# Side-chain substitutions at the interface of a minibinder with Tlr1173

A tryptophan stands out among the small, aliphatic and charged side chains that line a stretch of β-strands in the Tlr1173 protein of Cyanophyceae. A helical minibinder of 74 residues is modelled against this surface.

Target sequence: MRHVNHTFLVDGGRWLLKGTWLEANQEPIPVTGRILVSYGQDDWFSMAAKITFADQVKPELLLQSRGKVELDEQVFTYVLQHSLLGRLEGEGWITPHAIVQQFILLGDVNRCTGFEHYWQLDANHYTLLSGIHNNHRLKHLLEATLERV

Starting binder sequence: MKLTDDEIFEKLRARYGDRLRRADFLEQVSLKFEMLDEAEEADSDNPTEIVLAVINSAGLGDRAYREWREPFGR

All structures and all effects on binding come from a computational model of the interface, not from measurement. Each round alters the baseline, meaning the best design so far, and substitutions always refer to the binder. At the start, binder helix 2 runs across the strands, helix 3 lies by target Arg14 and Ser38, and helix 4 meets the tryptophan, target Trp44.

## Helix 2 and its helix 4 flank

Round 1 tests p.Phe33Leu in helix 2, where the phenylalanine rests on target Arg34, Ile35, Leu36, Ala48, Ala49 and Lys50. Predicted affinity is lower. Leucine reaches only Arg34 and Lys50, which suggests that a broad ring is needed to cover the surface between these long side chains.

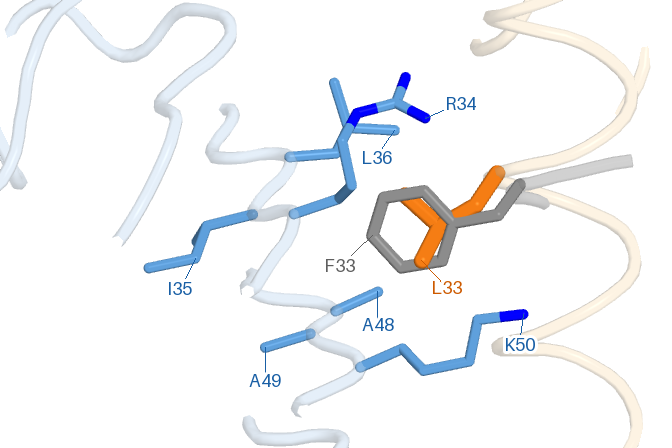
The p.Phe33Leu site, with the old side chain in gray, the new one in orange, and target Arg34, Ile35, Leu36, Ala48, Ala49 and Lys50 in blue. Dashes in these pictures mark polar contacts in a single prediction; the description keeps to bonds found in a majority of the models.

Round 2 combines p.Val29Met in helix 2 with p.Tyr65Met and p.Phe72Gln in helix 4. On the target, Val29 touches Ala48, Leu62 and Gln64; Tyr65 touches Trp44 and Arg66; and Phe72 touches Val79 and Arg87. The calculation strongly disfavors the variant. It cannot be placed reliably on the target, so no contacts are available to single out a cause.

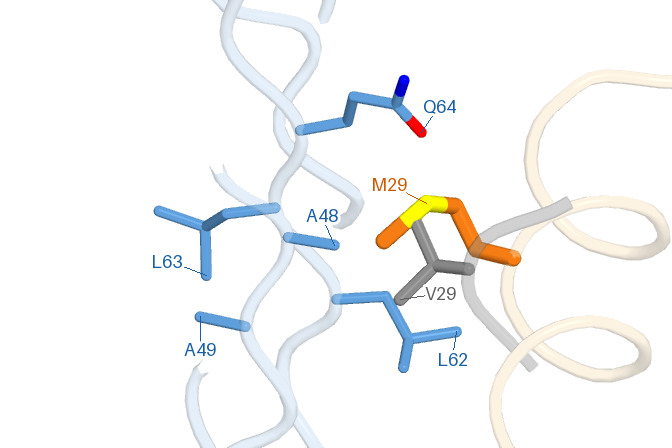
Substitution p.Val29Met beside target Ala48, Leu62 and Gln64.

In round 3, p.Leu36Phe replaces a helix 2 leucine that leans on target Arg14. The variant is expected to be a weaker binder. The ring keeps Arg14 and reaches target Leu36, but binder Thr48 loses that same leucine and binder Glu40 loses its salt bridge to target Arg34. The added bulk may displace its neighbors.

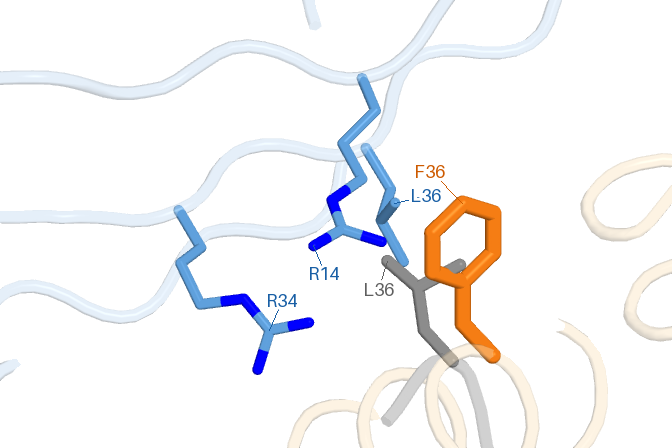
Substitution p.Leu36Phe with target Arg14, Arg34 and Leu36.

Round 4 pairs p.Gln28Leu with p.Phe33Glu in helix 2. Gln28 only grazes target Gln64, whereas Phe33 covers the patch around target Ala48. Predicted affinity is far lower, and the model finds no dependable binding arrangement. Placing a charge on a largely nonpolar patch is a plausible cause, although the two substitutions are not separated.

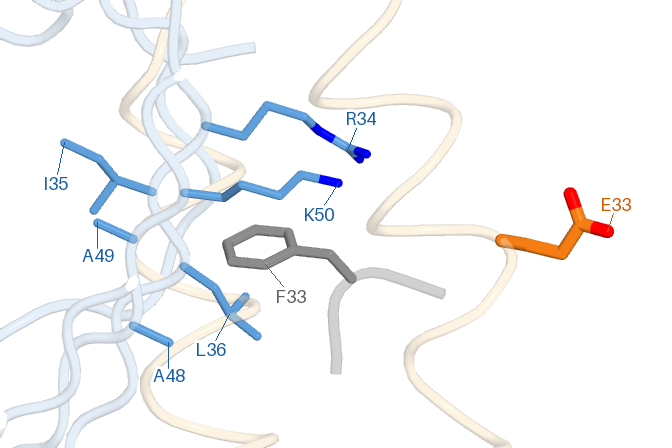
Substitution p.Phe33Glu, overlaid on the earlier design's pose, with target Arg34, Leu36, Ala48 and Lys50.

Round 5 introduces p.Tyr65Lys, where the helix 4 tyrosine lies against target Trp44 and Arg66. This design is expected to be a much stronger binder and becomes the baseline. Lysine stays against Trp44 and forms a salt bridge with Asp42 in a target loop, while binder Leu36 and Leu52 gain contact with target Leu36. Lysine probably suits the position because its hydrocarbon stem can lie along the indole while its charged tip reaches the carboxylate.

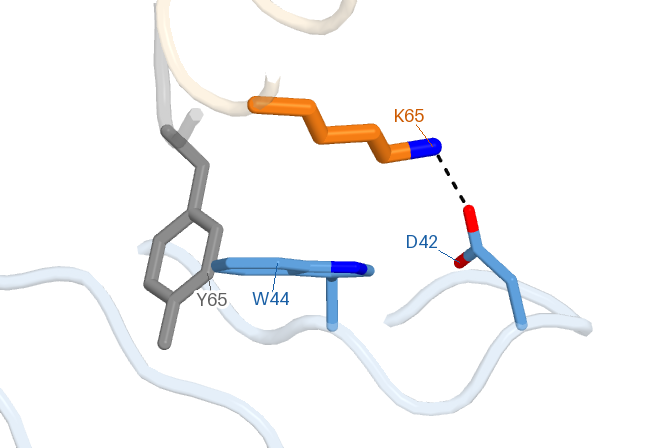
Substitution p.Tyr65Lys with target Asp42 and Trp44, the old binder superimposed on the new pose.

Round 6 makes p.Phe25Pro and p.Leu26Ile in helix 2, and p.Pro71Ala in helix 4. In the baseline, Phe25 contacts target Gln81, Leu26 contacts target Leu62 and Ser83, and Pro71 contacts target Thr77, Tyr78 and Glu89. The calculation favors the set, and all three are carried forward.

Pro25 keeps Gln81 and makes a backbone hydrogen bond to target Gln64, Ile26 adds target Gln81 and His82, and Ala71 retains only Glu89. Binder Trp68 also gains hydrogen bonds to target Thr77. Proline is generally better tolerated near the beginning of a helix than late in one, which may contribute, but no single substitution can be credited.

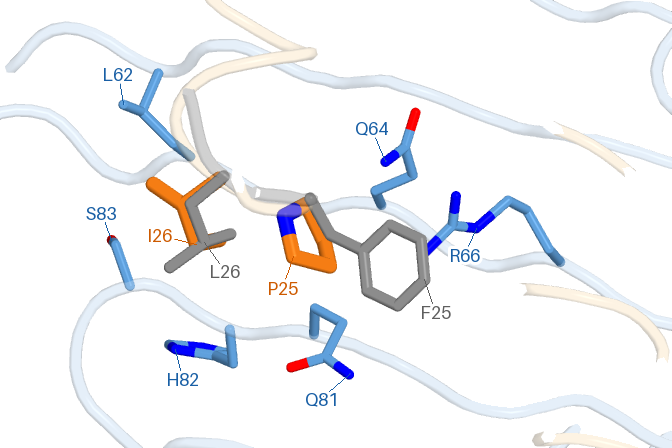
Substitutions p.Leu26Ile and p.Phe25Pro with target Leu62, Gln64, Gln81, His82 and Ser83.

## The central strands and their edges

Round 7 brings together p.Gln28Gly, p.Val29Met and p.Phe33Tyr. Gln28 now hydrogen-bonds to target Gln64 and Arg66, Val29 sits on target Ala48, Leu62 and Gln64, and Phe33 occupies the adjoining patch. A much weaker binder is expected, and its placement is too uncertain for contacts to be read. Glycine removes a hydrogen-bonding side chain and may loosen the helix, while the larger residues may crowd the strands.

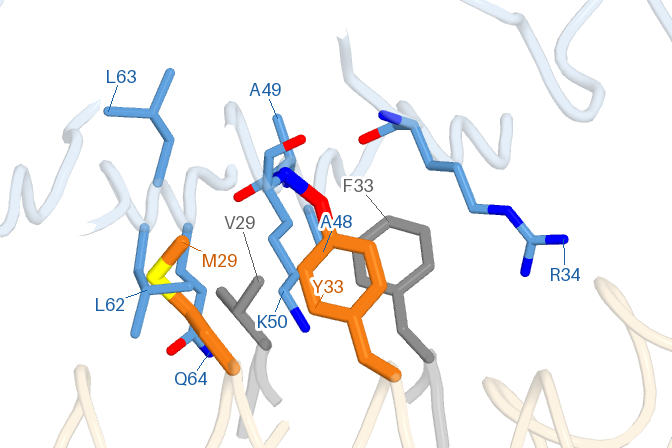
Substitutions p.Phe33Tyr and p.Val29Met with target Arg34, Ala48, Lys50, Leu62 and Gln64.

Round 8 tests p.Leu36Ala with p.Thr48Pro. The binder leucine touches target Arg14 and Leu36, and Thr48 in helix 3 touches target Gly13 and hydrogen-bonds to Arg14. Predicted affinity is essentially unchanged, and the baseline stays. Ala36 retains target Leu36, Pro48 rests on Gly13 and Arg14 without the hydrogen bond, and binder Pro47 now meets Arg14. This edge appears to accept more than one packing arrangement.

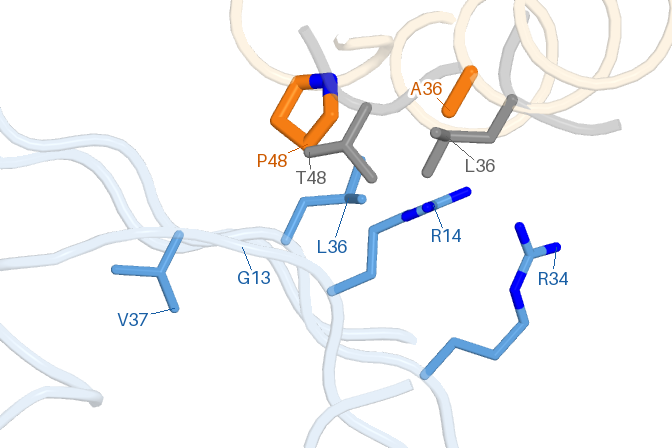
Substitutions p.Thr48Pro and p.Leu36Ala with target Gly13, Arg14 and Leu36.

Round 9 examines p.Phe33Tyr alone, at the ring that spans target Arg34 to Leu36 and Ala48 to Lys50. It is strongly disfavored by the calculation. Tyrosine hydrogen-bonds to the backbone of target Arg34, Leu36 and Ala48, but its packing is reduced to Arg34 and Lys50. Binder Lys32, Leu36 and Leu52 all lose target Leu36. The new bonds apparently fail to repay the cost of burying a hydroxyl and disturbing the nonpolar fit.

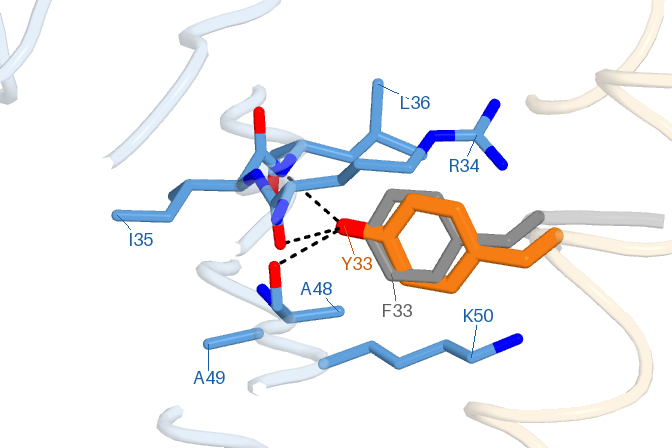
Substitution p.Phe33Tyr with target Arg34, Leu36, Ala48 and Lys50.

In round 10, p.Phe33Tyr is joined by p.Ala71Lys and p.Phe72Ile. Phe33 covers its usual patch, Ala71 touches target Glu89, and Phe72 lies on target Thr77, Tyr78 and Glu89. Predicted affinity is far lower. Tyr33 again trades packing for backbone hydrogen bonds, Lys71 sits near the like charge of target Arg87, and Ile72 scarcely reaches Glu89. Given round 9, the tyrosine could be enough to explain the decline.

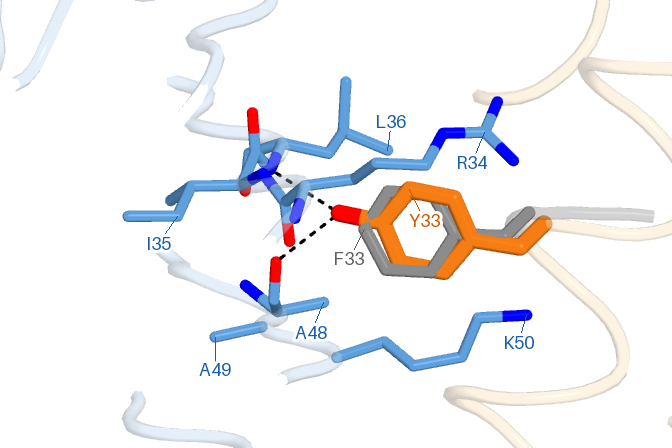
Substitution p.Phe33Tyr among target Arg34, Ile35, Leu36, Ala48, Ala49 and Lys50.

Round 11 makes p.Ser30Asp, at a helix 2 serine that just brushes target Leu62. The calculation shows no clear preference, so serine is retained. Aspartate forms a salt bridge with target Lys50 but also approaches target Glu60, and the attraction and repulsion may cancel.

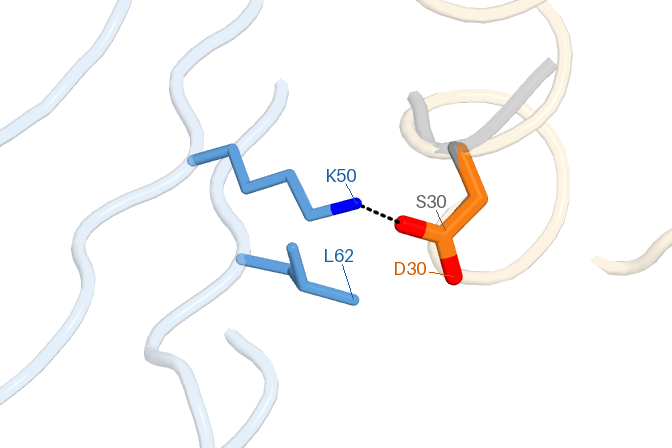
Substitution p.Ser30Asp with target Lys50 and Leu62.

In round 12, p.Lys32Gln alters a helix 2 lysine that touches target Leu36 and hydrogen-bonds to target Gln64. The variant is expected to bind about as well as the baseline and is not adopted. Glutamine keeps the hydrogen bond and gives up the leucine contact, suggesting that a neutral polar group can serve here.

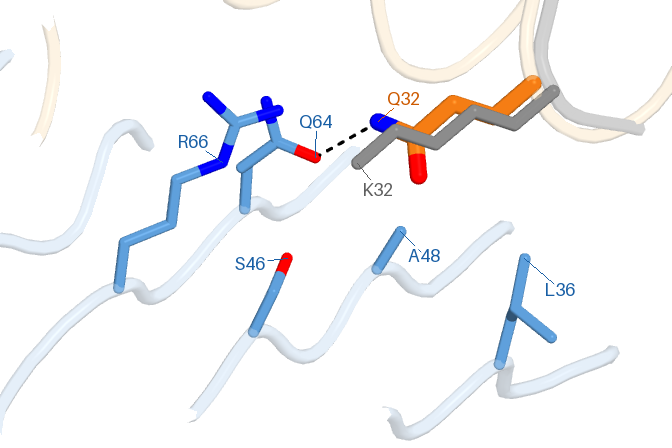
Substitution p.Lys32Gln with target Leu36, Ser46, Gln64 and Arg66.

Round 13 combines p.Val29Met, p.Thr48Glu and p.Trp68Asn. Val29 contacts target Ala48, Leu62 and Gln64, and Thr48 contacts target Gly13 and Arg14. Trp68 in helix 4 lies against target Trp44 and Lys68 and hydrogen-bonds to target Thr77. The combination is heavily disfavored by the calculation.

Met29 leaves Ala48 and extends to target Leu63 and Gln81, while binder Ile26 loses Leu62 and Gln81. Glu48 forms a salt bridge with Arg14. Asn68 keeps Trp44 but bonds to the backbone of target Arg66 in place of Thr77. Crowding by methionine and loss of the indole are both plausible causes.

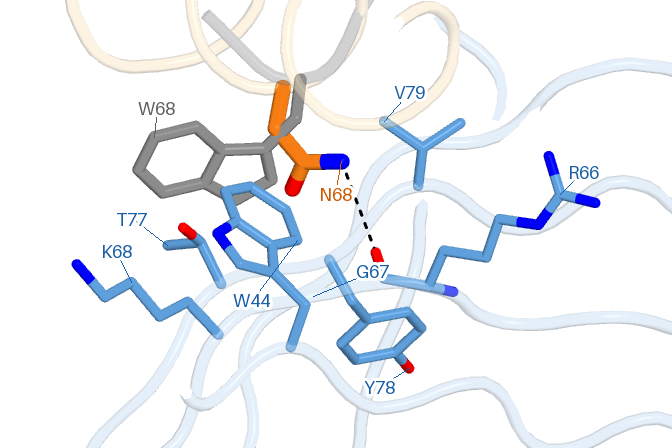
Substitution p.Trp68Asn with target Trp44, Arg66, Lys68 and Thr77.

Round 14 applies p.Phe33Glu, on the patch around target Ala48, and p.Lys65Glu, where the baseline lysine rests on target Trp44. The result is expected to be a far weaker binder. Glu33 makes a salt bridge with target Arg34 and touches Lys50 but abandons the nonpolar residues between them. Glu65 keeps Trp44, although an acid probably suits the vicinity of target Asp42 poorly. Either substitution could contribute.

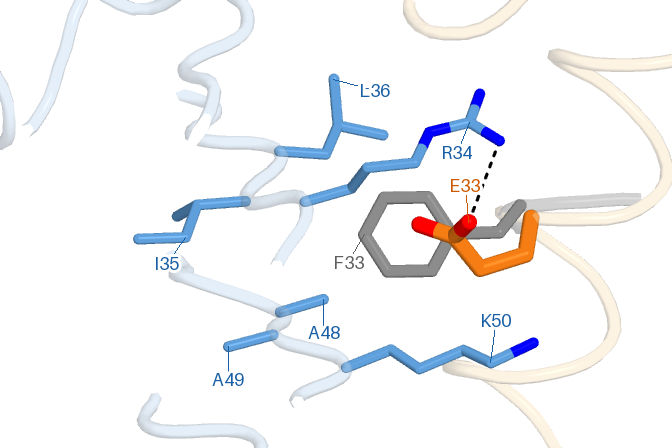
Substitution p.Phe33Glu with target Arg34, Leu36, Ala48 and Lys50.

## Helix 3 and the surrounding contacts

Round 15 tests p.Leu52Trp and p.Gly61Ile. Leu52 in helix 3 touches target Leu36 and Ser38, while Gly61 in helix 4 has no consistent partner. Predicted affinity is higher, and both enter the baseline. Trp52 spreads over target Ser38 and Ser46, Ile61 lightly brushes target Trp44, and binder Glu40 gains a salt bridge to target Arg34. The small serines probably leave room for an indole, though its effect is not isolated from that of Ile61.

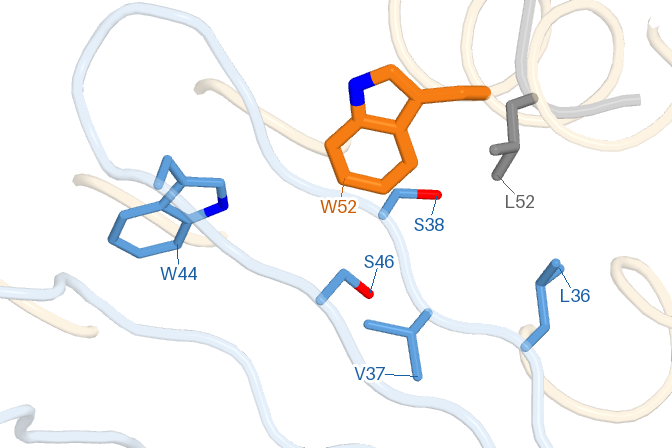
Substitution p.Leu52Trp with target Leu36, Ser38, Trp44 and Ser46.

Round 16 comprises p.Asp37Glu, p.Glu67Pro and p.Phe72Tyr. Asp37 in helix 2 forms a salt bridge with target Arg34. Glu67 in helix 4 touches target Val79, hydrogen-bonds to Gln81 and pairs with Arg87, and Phe72 lies on target Thr77, Tyr78 and Glu89. The calculation strongly disfavors this design, and the binder shifts on the target.

Glu37 switches to target Lys50, Pro67 only skims Thr77, and Tyr72 has no lasting contact. Proline removes the glutamate's polar interactions and may distort helix 4, but the cause cannot be assigned to it alone.

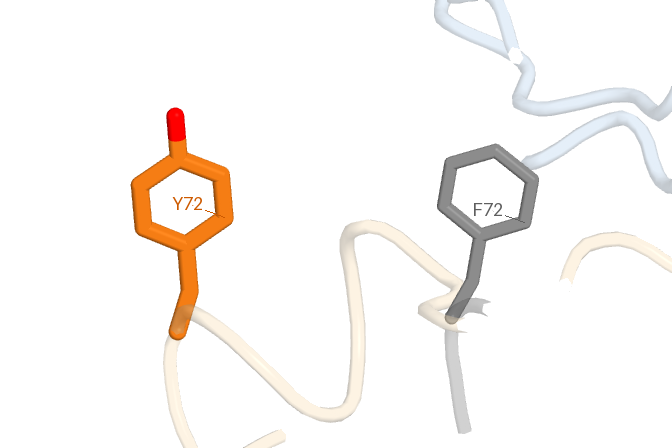
Substitution p.Phe72Tyr, the old binder superimposed on the new pose, with no target residue near enough to be drawn.

Round 17 introduces p.Val51Arg, at a helix 3 valine in marginal contact with target Leu36. Predicted affinity is lower. Arginine lies against that leucine and hydrogen-bonds to target Ser38, but binder Phe33, Glu40 and Thr48 lose their respective contacts with target Ile35, Arg34 and Leu36. The long side chain may gain its place at the expense of the surrounding fit.

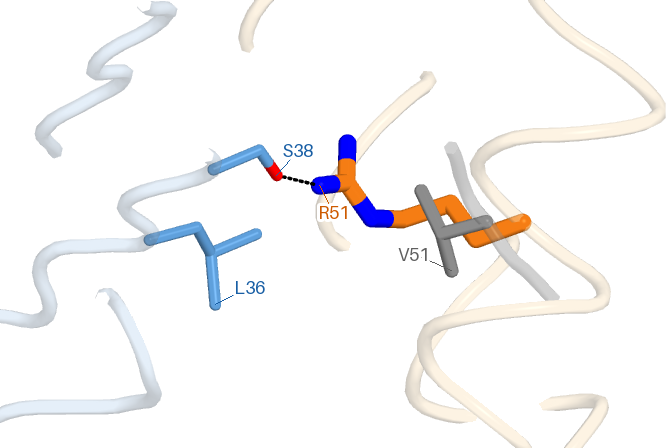
Substitution p.Val51Arg with target Leu36 and Ser38.

## The interface as a whole

The best design is that of round 15, which is expected to be a much stronger binder than the starting design. It carries p.Phe25Pro, p.Leu26Ile, p.Leu52Trp, p.Gly61Ile, p.Tyr65Lys and p.Pro71Ala.

Final binder sequence: MKLTDDEIFEKLRARYGDRLRRADPIEQVSLKFEMLDEAEEADSDNPTEIVWAVINSAGLIDRAKREWREAFGR

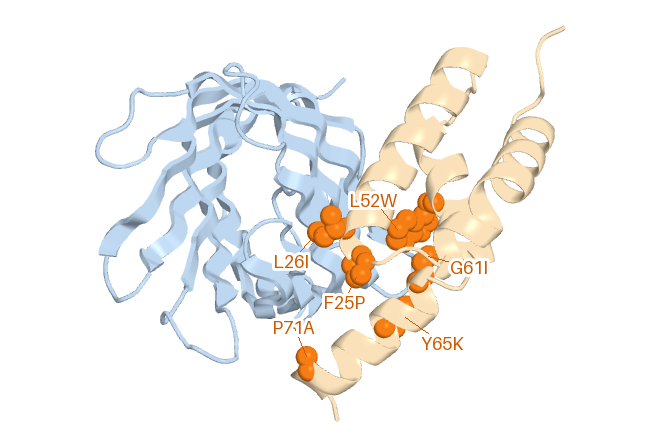
The final complex, with the target in pale blue, the binder in pale orange and the side chains that differ from the start as orange spheres.

The predictions favor a nonpolar center on helix 2. Binder Phe33 covers the patch around target Leu36 and Ala48, while Val29 and Ile26 lie against target Leu62. On helix 4 they favor Lys65, beside target Trp44 and Asp42, which gives the only gain traced to a single substitution. Pro25, Ile26 and Ala71 are favored as a group, as is Trp52 over the target serines together with Ile61.

Around this center, the preferred design keeps aromatic Trp68 and Phe72 near target Thr77, and acidic Asp37, Glu40 and Glu67 facing target arginines, although none of these is tested alone. Binder positions 30 and 32 accept the polar alternatives tried, and positions 36 and 48 accept alanine and proline together.

The predictions argue against leucine or tyrosine at binder position 33, phenylalanine at 36 and arginine at 51. Glu33, Met29 and Pro67 also warrant caution, though they appear only in disfavored combinations. On this surface, the calculation tends to favor a new hydrogen bond or salt bridge only when the packing around Phe33 is preserved.